# Engineering an antibody Fv against hemerythrin

The starting design is an antibody Fv modelled against hemerythrin from the Telluria group, where it spans the target's N-terminal segment and a helical surface from later in the chain.

Target sequence: MHTLLWSSAMELGHAGMDESHRLLFESLGRLARLADREFTPAWGALVQRLEADFREEEALMERLAHPGLRAHREQHASMLAPLHRATGALLRGDPAPARQALAQLPHWFVLHIVSMDLALAEAAANPLPPALRTASGPLHTYN

Starting design: VH: DVQLQESGPGLVKPSQSLSLTCSVTGYSITSGGSQNWIRQFPGNKLEWMGYISYLGSISYNPSLKNRVSITRDTSKNQFFLKLNSVTAEDTARYYCTRLYEFRTYWGQGTLVTVSA VL: DIVMTQSQKFMSTSVGDRVSITCKASQNVYILLAWYQQKPGQSPKLLIYSATNRHTGVPDRFTGSGSGTDFTLTINNMKSEDLADYFCQQKATDNRTFGAGTKLELK

The two are predicted to dock like this:
């Protein structure tokens, strides 16, 4: 089974998200090729970057007052939890859980991009009209 | 509504170049997604030829990359196919398409016959 | 290149039937697979994107399923307007490859 390379078919039309996704897939490919000695620090850097990228997506959703923010955060947490567990095993000297998680990440990310990131990119390109936002009740937006 | 319309000569002589234009309405070719050329041979086989993305990045089918070029004119909202050194095996219906948010939008297609 | 195989070139069916068209990829394409319908004299029309998502206006009798290498398009309660050619396409690589197609015909 080969690692998914970046395909422009995954582009959402939001330049920032598209660049972030492309760089992520390139990092997954590089990590898959590292020997165990170099793998641990690279794995830590990958997890930190995912956390930062997810925070940026959530911040965008906050600025848009996007109604899917809670579900999006929950999916981000679900994706991160096995990575954090694998980090623990890796620090105890067992890289197998982290390498298994790395092999699954492209599948999880494709699903996330197709569903939640697509919806976010659509919302960023076509924000709700002001009248519709007002008719939905009070908004607690701060952007 | 998204609309793509192919135009160009329907008959091309062997060894010459095939040139097609896709004229786009309903979206800007710089606003997201990619602009693609796909051809369908007699017998219905479909072949992706290449794209130019909303950012101007290009990718070609490896089997065609020595012969194909895809360009665009953003001021006219058009993109173009050039296929060099054609033979009778290049006779096909040529479609321009948009891939945007995983969804593909097709033009009507134009038949190009390569014949002496 | 990723080879997409639709093993049935022709399928005979009747109005009201449940019809399943299969597509197999030579490598993992995750869920980056589309289904198209093409009627004589028309351009292909998107039915399903990302393996399972119906495009706008596609009736709910069309269902896509599968991931990885094995995919199925199912037509529940087949109607006469569903007689067409059906193609799968993978988008996991830039060189997007198509299956050879399956033609639905009346029995």
């Amino acid at each position: 089974m080969h690692t998914l390379l970046w395909s422009s078919a995954m582009e959402l039309g939001h330049a920032g998200m598209d660049e972030s996704h492309r760089l992520l897939f390139e990092s997954l490919g590089r990590l898959a090729r590292l020997a165990d000695r170099e793998f641990t620090p690279a794995w830590g850097a990958l997890v930190q970057r995912l956390e930062a990228d997810f925070r940026e997506e959530e911040a965008l959703m906050e600025r848009l007052a996007h109604p899917g923010l809670r579900a999006h955060r929950e999916q981000h947490a679900s994706m991160l939890a096995p990575l954090h567990r694998a980090t623990g095993a890796l620090l105890r000297g067992d890289p197998a859980p982290a390498r298994q998680a790395l092999a699954q990440l492209p599948h999880w990310f494709v699903l996330h991009i197709v569903s939640m990131d697509l919806a976010l990119a659509e919302a960023a390109a076509n924000p709700l009209p002001p009248a519709l936002r007002t008719a939905s009740g009070p908004l607690h937006t701060y952007n | 509504d998204v609309q793509l319309q192919e135009s160009g000569p329907g008959l091309v002589k062997p060894s010459q170049s095939l040139s097609l234009t896709c004229s786009v309405t309903g979206y800007s070719i710089t606003s997201g997604g990619s602009q693609n050329w796909i051809r369908q041979f007699p017998g219905n086989k479909l072949e992706w030829m290449g794209y130019i993305s909303y950012l101007g990045s290009i990718s070609y089918n490896p089997s065609l990359k020595n012969r194909v070029s895809i360009t665009r004119d953003t001021s006219k909202n058009q993109f173009f196919l050039k296929l060099n050194s054609v033979t009778a095996e290049d006779t096909a219906r040529y479609y321009c398409t948009r891939l945007y948010e995983f969804r593909t939008y097709w033009g009507q297609g134009t038949l190009v016959t390569v014949s002496a | 290149d990723i080879v997409m195989t639709q093993s049935q070139k022709f399928m005979s069916t009747s109005v009201g039937d449940r019809v399943s068209i299969t597509c197999k990829a030579s490598q993992n394409v995750y869920i980056l697979l589309a289904w198209y319908q093409q009627k004589p004299g028309q351009s292909p029309k998107l039915l399903i994107y990302s393996a399972t998502n119906r495009h706008t206006g596609v009736p709910d009798r069309f269902t896509g399923s599968g991931s990885g290498t094995d995919f199925t398009l199912t037509i529940n309660n087949m109607k006469s307007e569903d007689l067409a050619d059906y193609f799968c396409q993978q988008k996991a690589t830039d060189n997007r490859t198509f299956g050879a197609g399956t033609k639905l015909e009346l029995k």

Heavy and light chain residues carry the prefixes H: and L:, target residues have none, and numbering is sequential along each chain. At the centre, H:F102 of CDR-H3 rests on a hydrophobic patch formed by A9, M10, L12, I113, V114 and L118. Beside it, H:E101 and H:R103 approach E122. CDR-L1 covers L4 and the helix from P106 to V114, while CDR-H2 and CDR-L3 meet around S8.

Each variant's structure and change in binding are computed predictions, not measurements. Every round mutates the parent, the best design so far, and only a predicted gain replaces it.

## The central patch and surrounding loops

Round 1 combines H:F102M with L:Y30L, and predicted affinity falls sharply. The mutations remove aromatic rings from the central patch and from the surface formed by L4, P106 and H107. The variant cannot be placed reliably, so its new contacts are unknown.

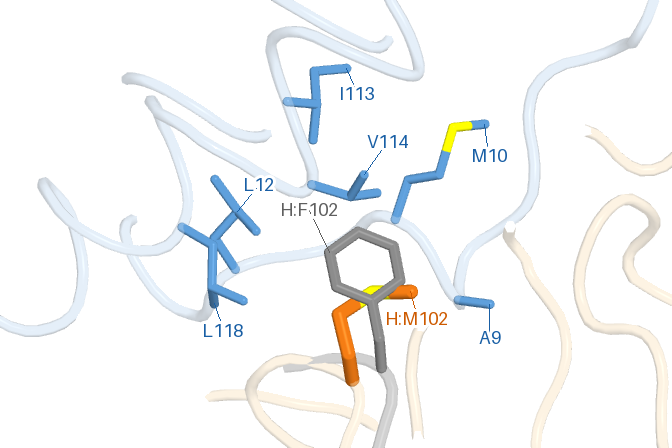
H:F102M beside M10, L12, V114 and L118, with the old side chain gray, the new one orange and target residues blue. In every panel, a dashed line is a polar contact in that particular model; the text goes by what most predictions agree on, which may be fewer bonds.

In round 2, H:Y54Q and L:K91Y give a large predicted loss. In the parent, H:Y54 lies against E11 and G13 and hydrogen-bonds to D18, while L:K91 touches A9 and makes a backbone hydrogen bond to S7. Glutamine may lack the necessary reach, or the new tyrosine may crowd CDR-L3, but no dependable structure emerges to decide.

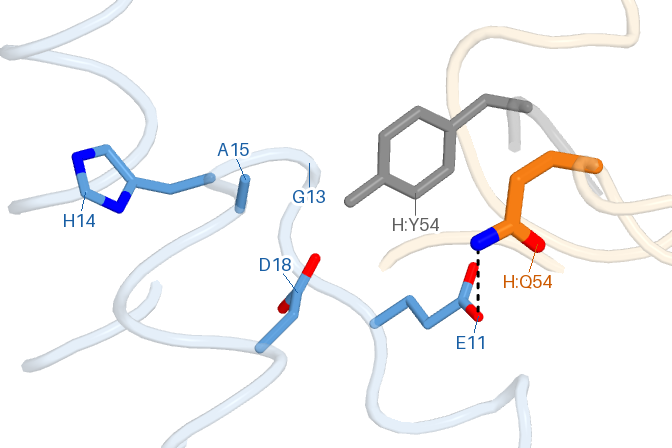
H:Y54Q near E11, G13 and D18.

Round 3 pairs H:Y54E with L:Q27L, and predicted affinity drops steeply. The binding geometry is uncertain, but glutamate could be repelled by acidic E11 and D18. The leucine also replaces a polar contact with target histidine H2.

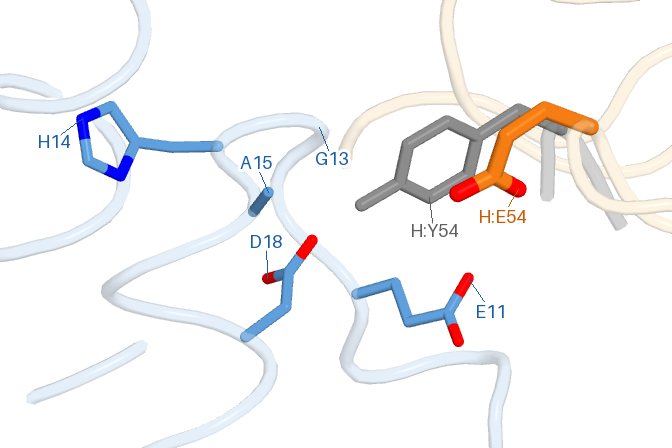
H:Y54E with E11, G13 and D18.

H:F102S and L:L32F, in round 4, bring a large predicted loss. Serine is probably too small and polar for the central patch, and phenylalanine may not fit where L:L32 meets M10 and V110. Without a reliable placement, both explanations remain tentative.

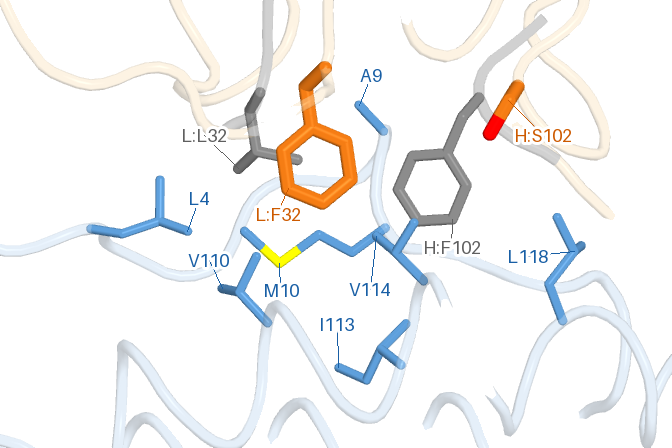
H:F102S and L:L32F around M10, V110, V114 and L118.

Round 5 introduces H:S57D and H:F102L, leaving predicted affinity about level. Neither residue at H:57 touches the target consistently. Leucine at H:102 gives up A9 and I113 but keeps M10, L12, V114 and L118, and L:T93 gains a backbone hydrogen bond to S7. A branched hydrophobic side chain apparently can stand in for the ring.

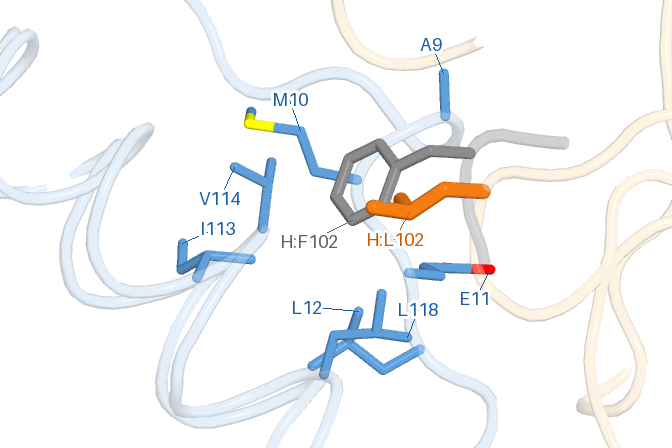
H:F102L among A9, M10, L12, I113, V114 and L118.

## The contacts from S7 to D18

With H:Y54R and H:L99M in round 6, predicted affinity falls. Arginine offers a charge complementary to E11 and D18 but gives up the tyrosine ring, while methionine reshapes the side chain that meets A9. The modelled complex is too uncertain to show which matters.

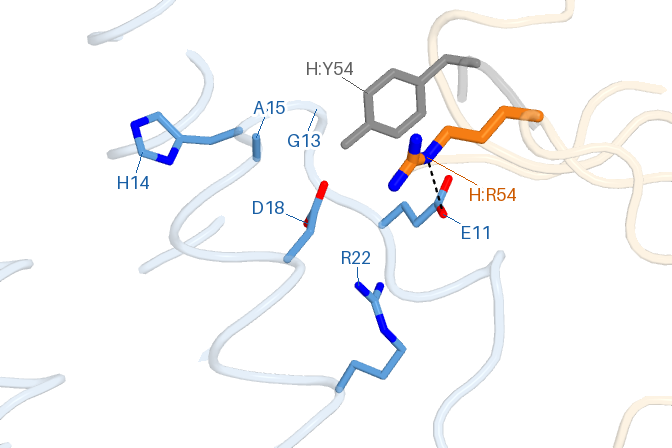
H:Y54R near E11, D18 and R22.

Round 7 tests H:Y54N with L:A92T, and the predicted loss is large. Asparagine may be too short to span E11, G13 and D18, and threonine adds bulk where alanine grazes L4, L5 and S7. Again, the new contacts cannot be established.

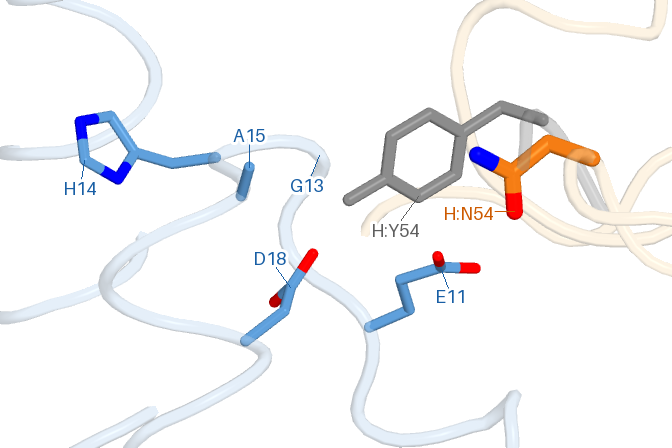
H:Y54N alongside E11, G13 and D18.

Predicted affinity holds roughly steady in round 8, with H:Y51L and L:N28L. Position H:51 loses its hydrogen bond and most of its contact with S8, while L:28 still only brushes target H2. L:D94 gains a hydrogen bond to S8, which may compensate. The salt bridge from H:R103 to E122 also disappears, without an evident net cost.

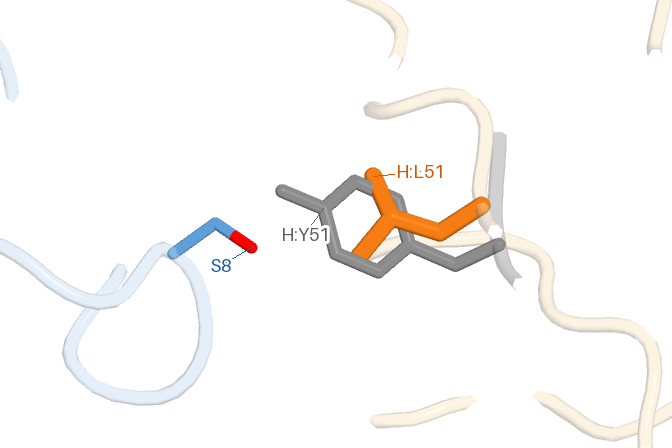
H:Y51L next to S8.

## The E122 edge and the CDR-L1 surface

Round 9 makes H:E101G and L:T93S, and predicted affinity rises. The glutamate lies against L118 and E122, bringing negative charges together, whereas glycine only skims E11 and L118. Position L:93 stays in faint contact with S7. Relief of charge repulsion is the likeliest explanation, although neither mutation is tested alone. Both pass into the new parent.

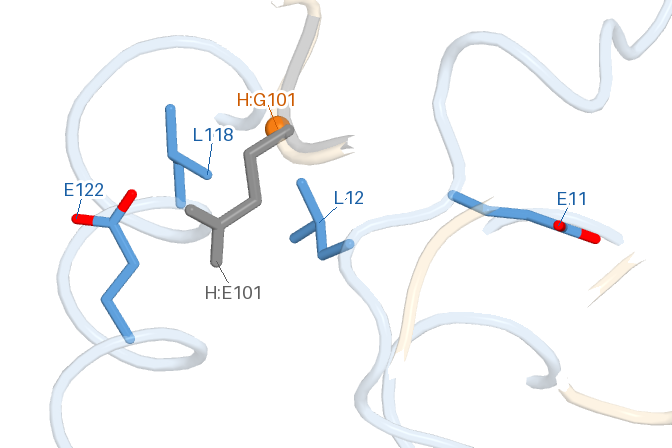
H:E101G with E11, L118 and E122.

In round 10, H:G101N and H:R103H produce a large predicted loss. Asparagine touches L118 and hydrogen-bonds to E122, but the shorter, mostly neutral histidine loses the salt bridge and has no lasting target contact. Removing positive charge here may be costly. The broken bridge is an incomplete explanation, however, since round 8 tolerates its loss with the arginine still present.

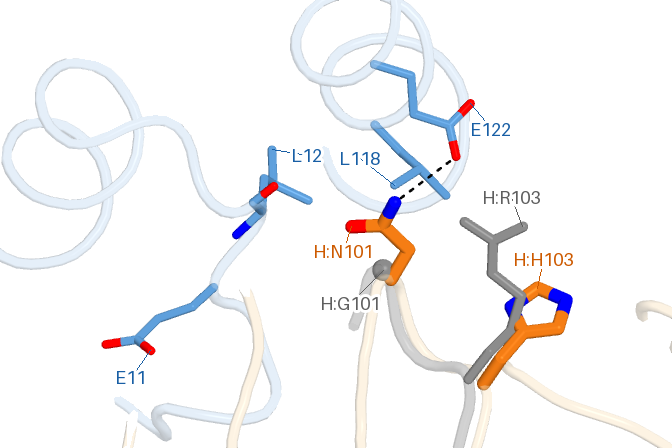
H:G101N and H:R103H near L118 and E122.

Round 11 brings L:Y30L and L:K91L, with little change in predicted affinity. Leucine at L:30 still meets L4, P106 and H107. At L:91 it retains the A9 contact and the backbone hydrogen bond to S7, which needs no particular side chain. Elsewhere, H:Y54 trades a hydrogen bond to the A15 backbone for contact with E11, while H:Y51 loses packing against S8 and H:F102 against L12.

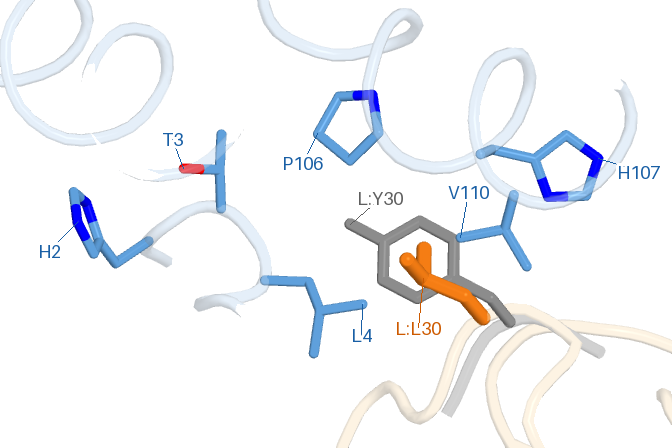
L:Y30L beside L4, P106 and H107.

For H:F102N with L:Y30W, in round 12, predicted affinity falls a long way. No trustworthy arrangement emerges, but polar asparagine probably suits the central patch poorly, much like serine. The larger tryptophan at L:30 cannot be judged separately.

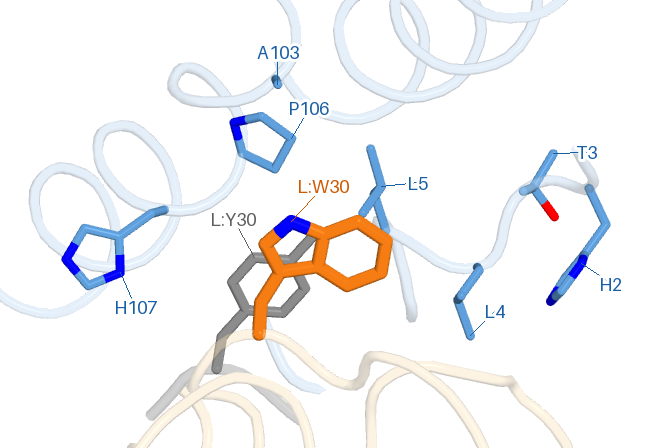
L:Y30W with L4, P106 and H107.

Round 13 joins H:G101R to L:I31V and yields a predicted gain. Arginine extends along L12, L118, A121 and E122 and hydrogen-bonds to the backbones of L12 and A121. Valine keeps L111 and V114 but releases V110, and H:Y54 loses its bond to the A15 backbone. Arginine's reach and positive charge near E122 plausibly drive the gain, though valine may contribute. Both mutations are carried forward.

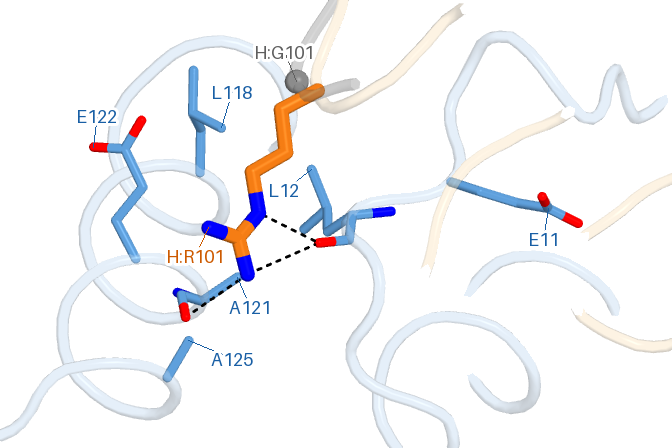
H:G101R among L12, L118, A121 and E122.

In round 14, L:Y30L and the reversion L:V31I lower predicted affinity. Isoleucine regains V110, but leucine holds only H107 and V110, where the parent's tyrosine also reaches L4 and P106. The same leucine keeps L4 and P106 in round 11 with no net predicted loss, suggesting that covering them matters more than the ring itself. The reversion may share the cost.

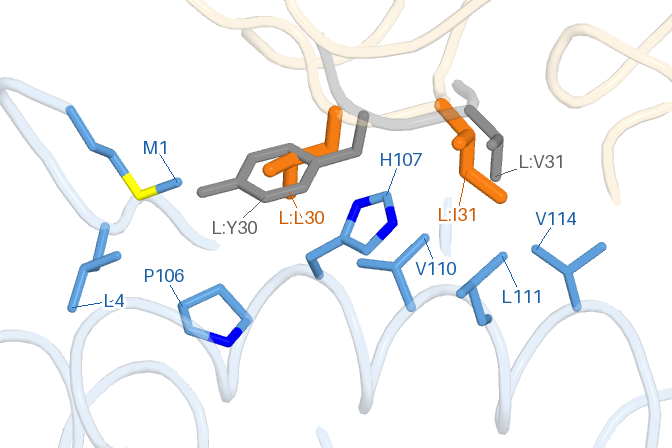
L:Y30L and L:V31I with L4, P106, H107, V110, L111 and V114.

## The whole interface

The best design comes from round 13 and differs from the start by H:E101R, L:I31V and L:T93S. Its predicted affinity is far higher than the starting design's, and its interface is modelled with moderate confidence.

Final design: VH: DVQLQESGPGLVKPSQSLSLTCSVTGYSITSGGSQNWIRQFPGNKLEWMGYISYLGSISYNPSLKNRVSITRDTSKNQFFLKLNSVTAEDTARYYCTRLYRFRTYWGQGTLVTVSA VL: DIVMTQSQKFMSTSVGDRVSITCKASQNVYVLLAWYQQKPGQSPKLLIYSATNRHTGVPDRFTGSGSGTDFTLTINNMKSEDLADYFCQQKASDNRTFGAGTKLELK

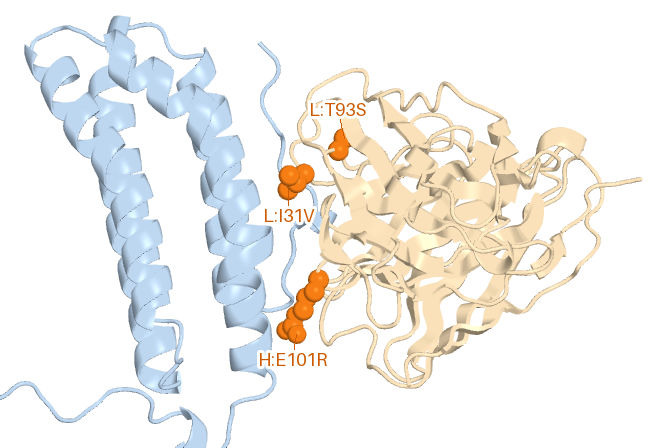
The final complex, with the target pale blue, the binder pale orange and side chains that differ from the start as orange spheres.

Because the mutations come in pairs, preferences at single positions remain inferences. The predictions favor a hydrophobic anchor at H:102, phenylalanine or leucine, over M10, L12, V114 and L118, flanked by arginines at H:101 and H:103 facing E122. They also favor tyrosine at H:54 reaching D18, a side chain at L:30 that covers L4 and P106, and aliphatic residues at L:31 and L:32 along the helix. Near S7 and S8, both H:51 and L:91 appear to tolerate leucine.

The predictions argue against negative charge beside E122, small polar residues on the central patch, and exchanging H:Y54 for a charged or amide side chain.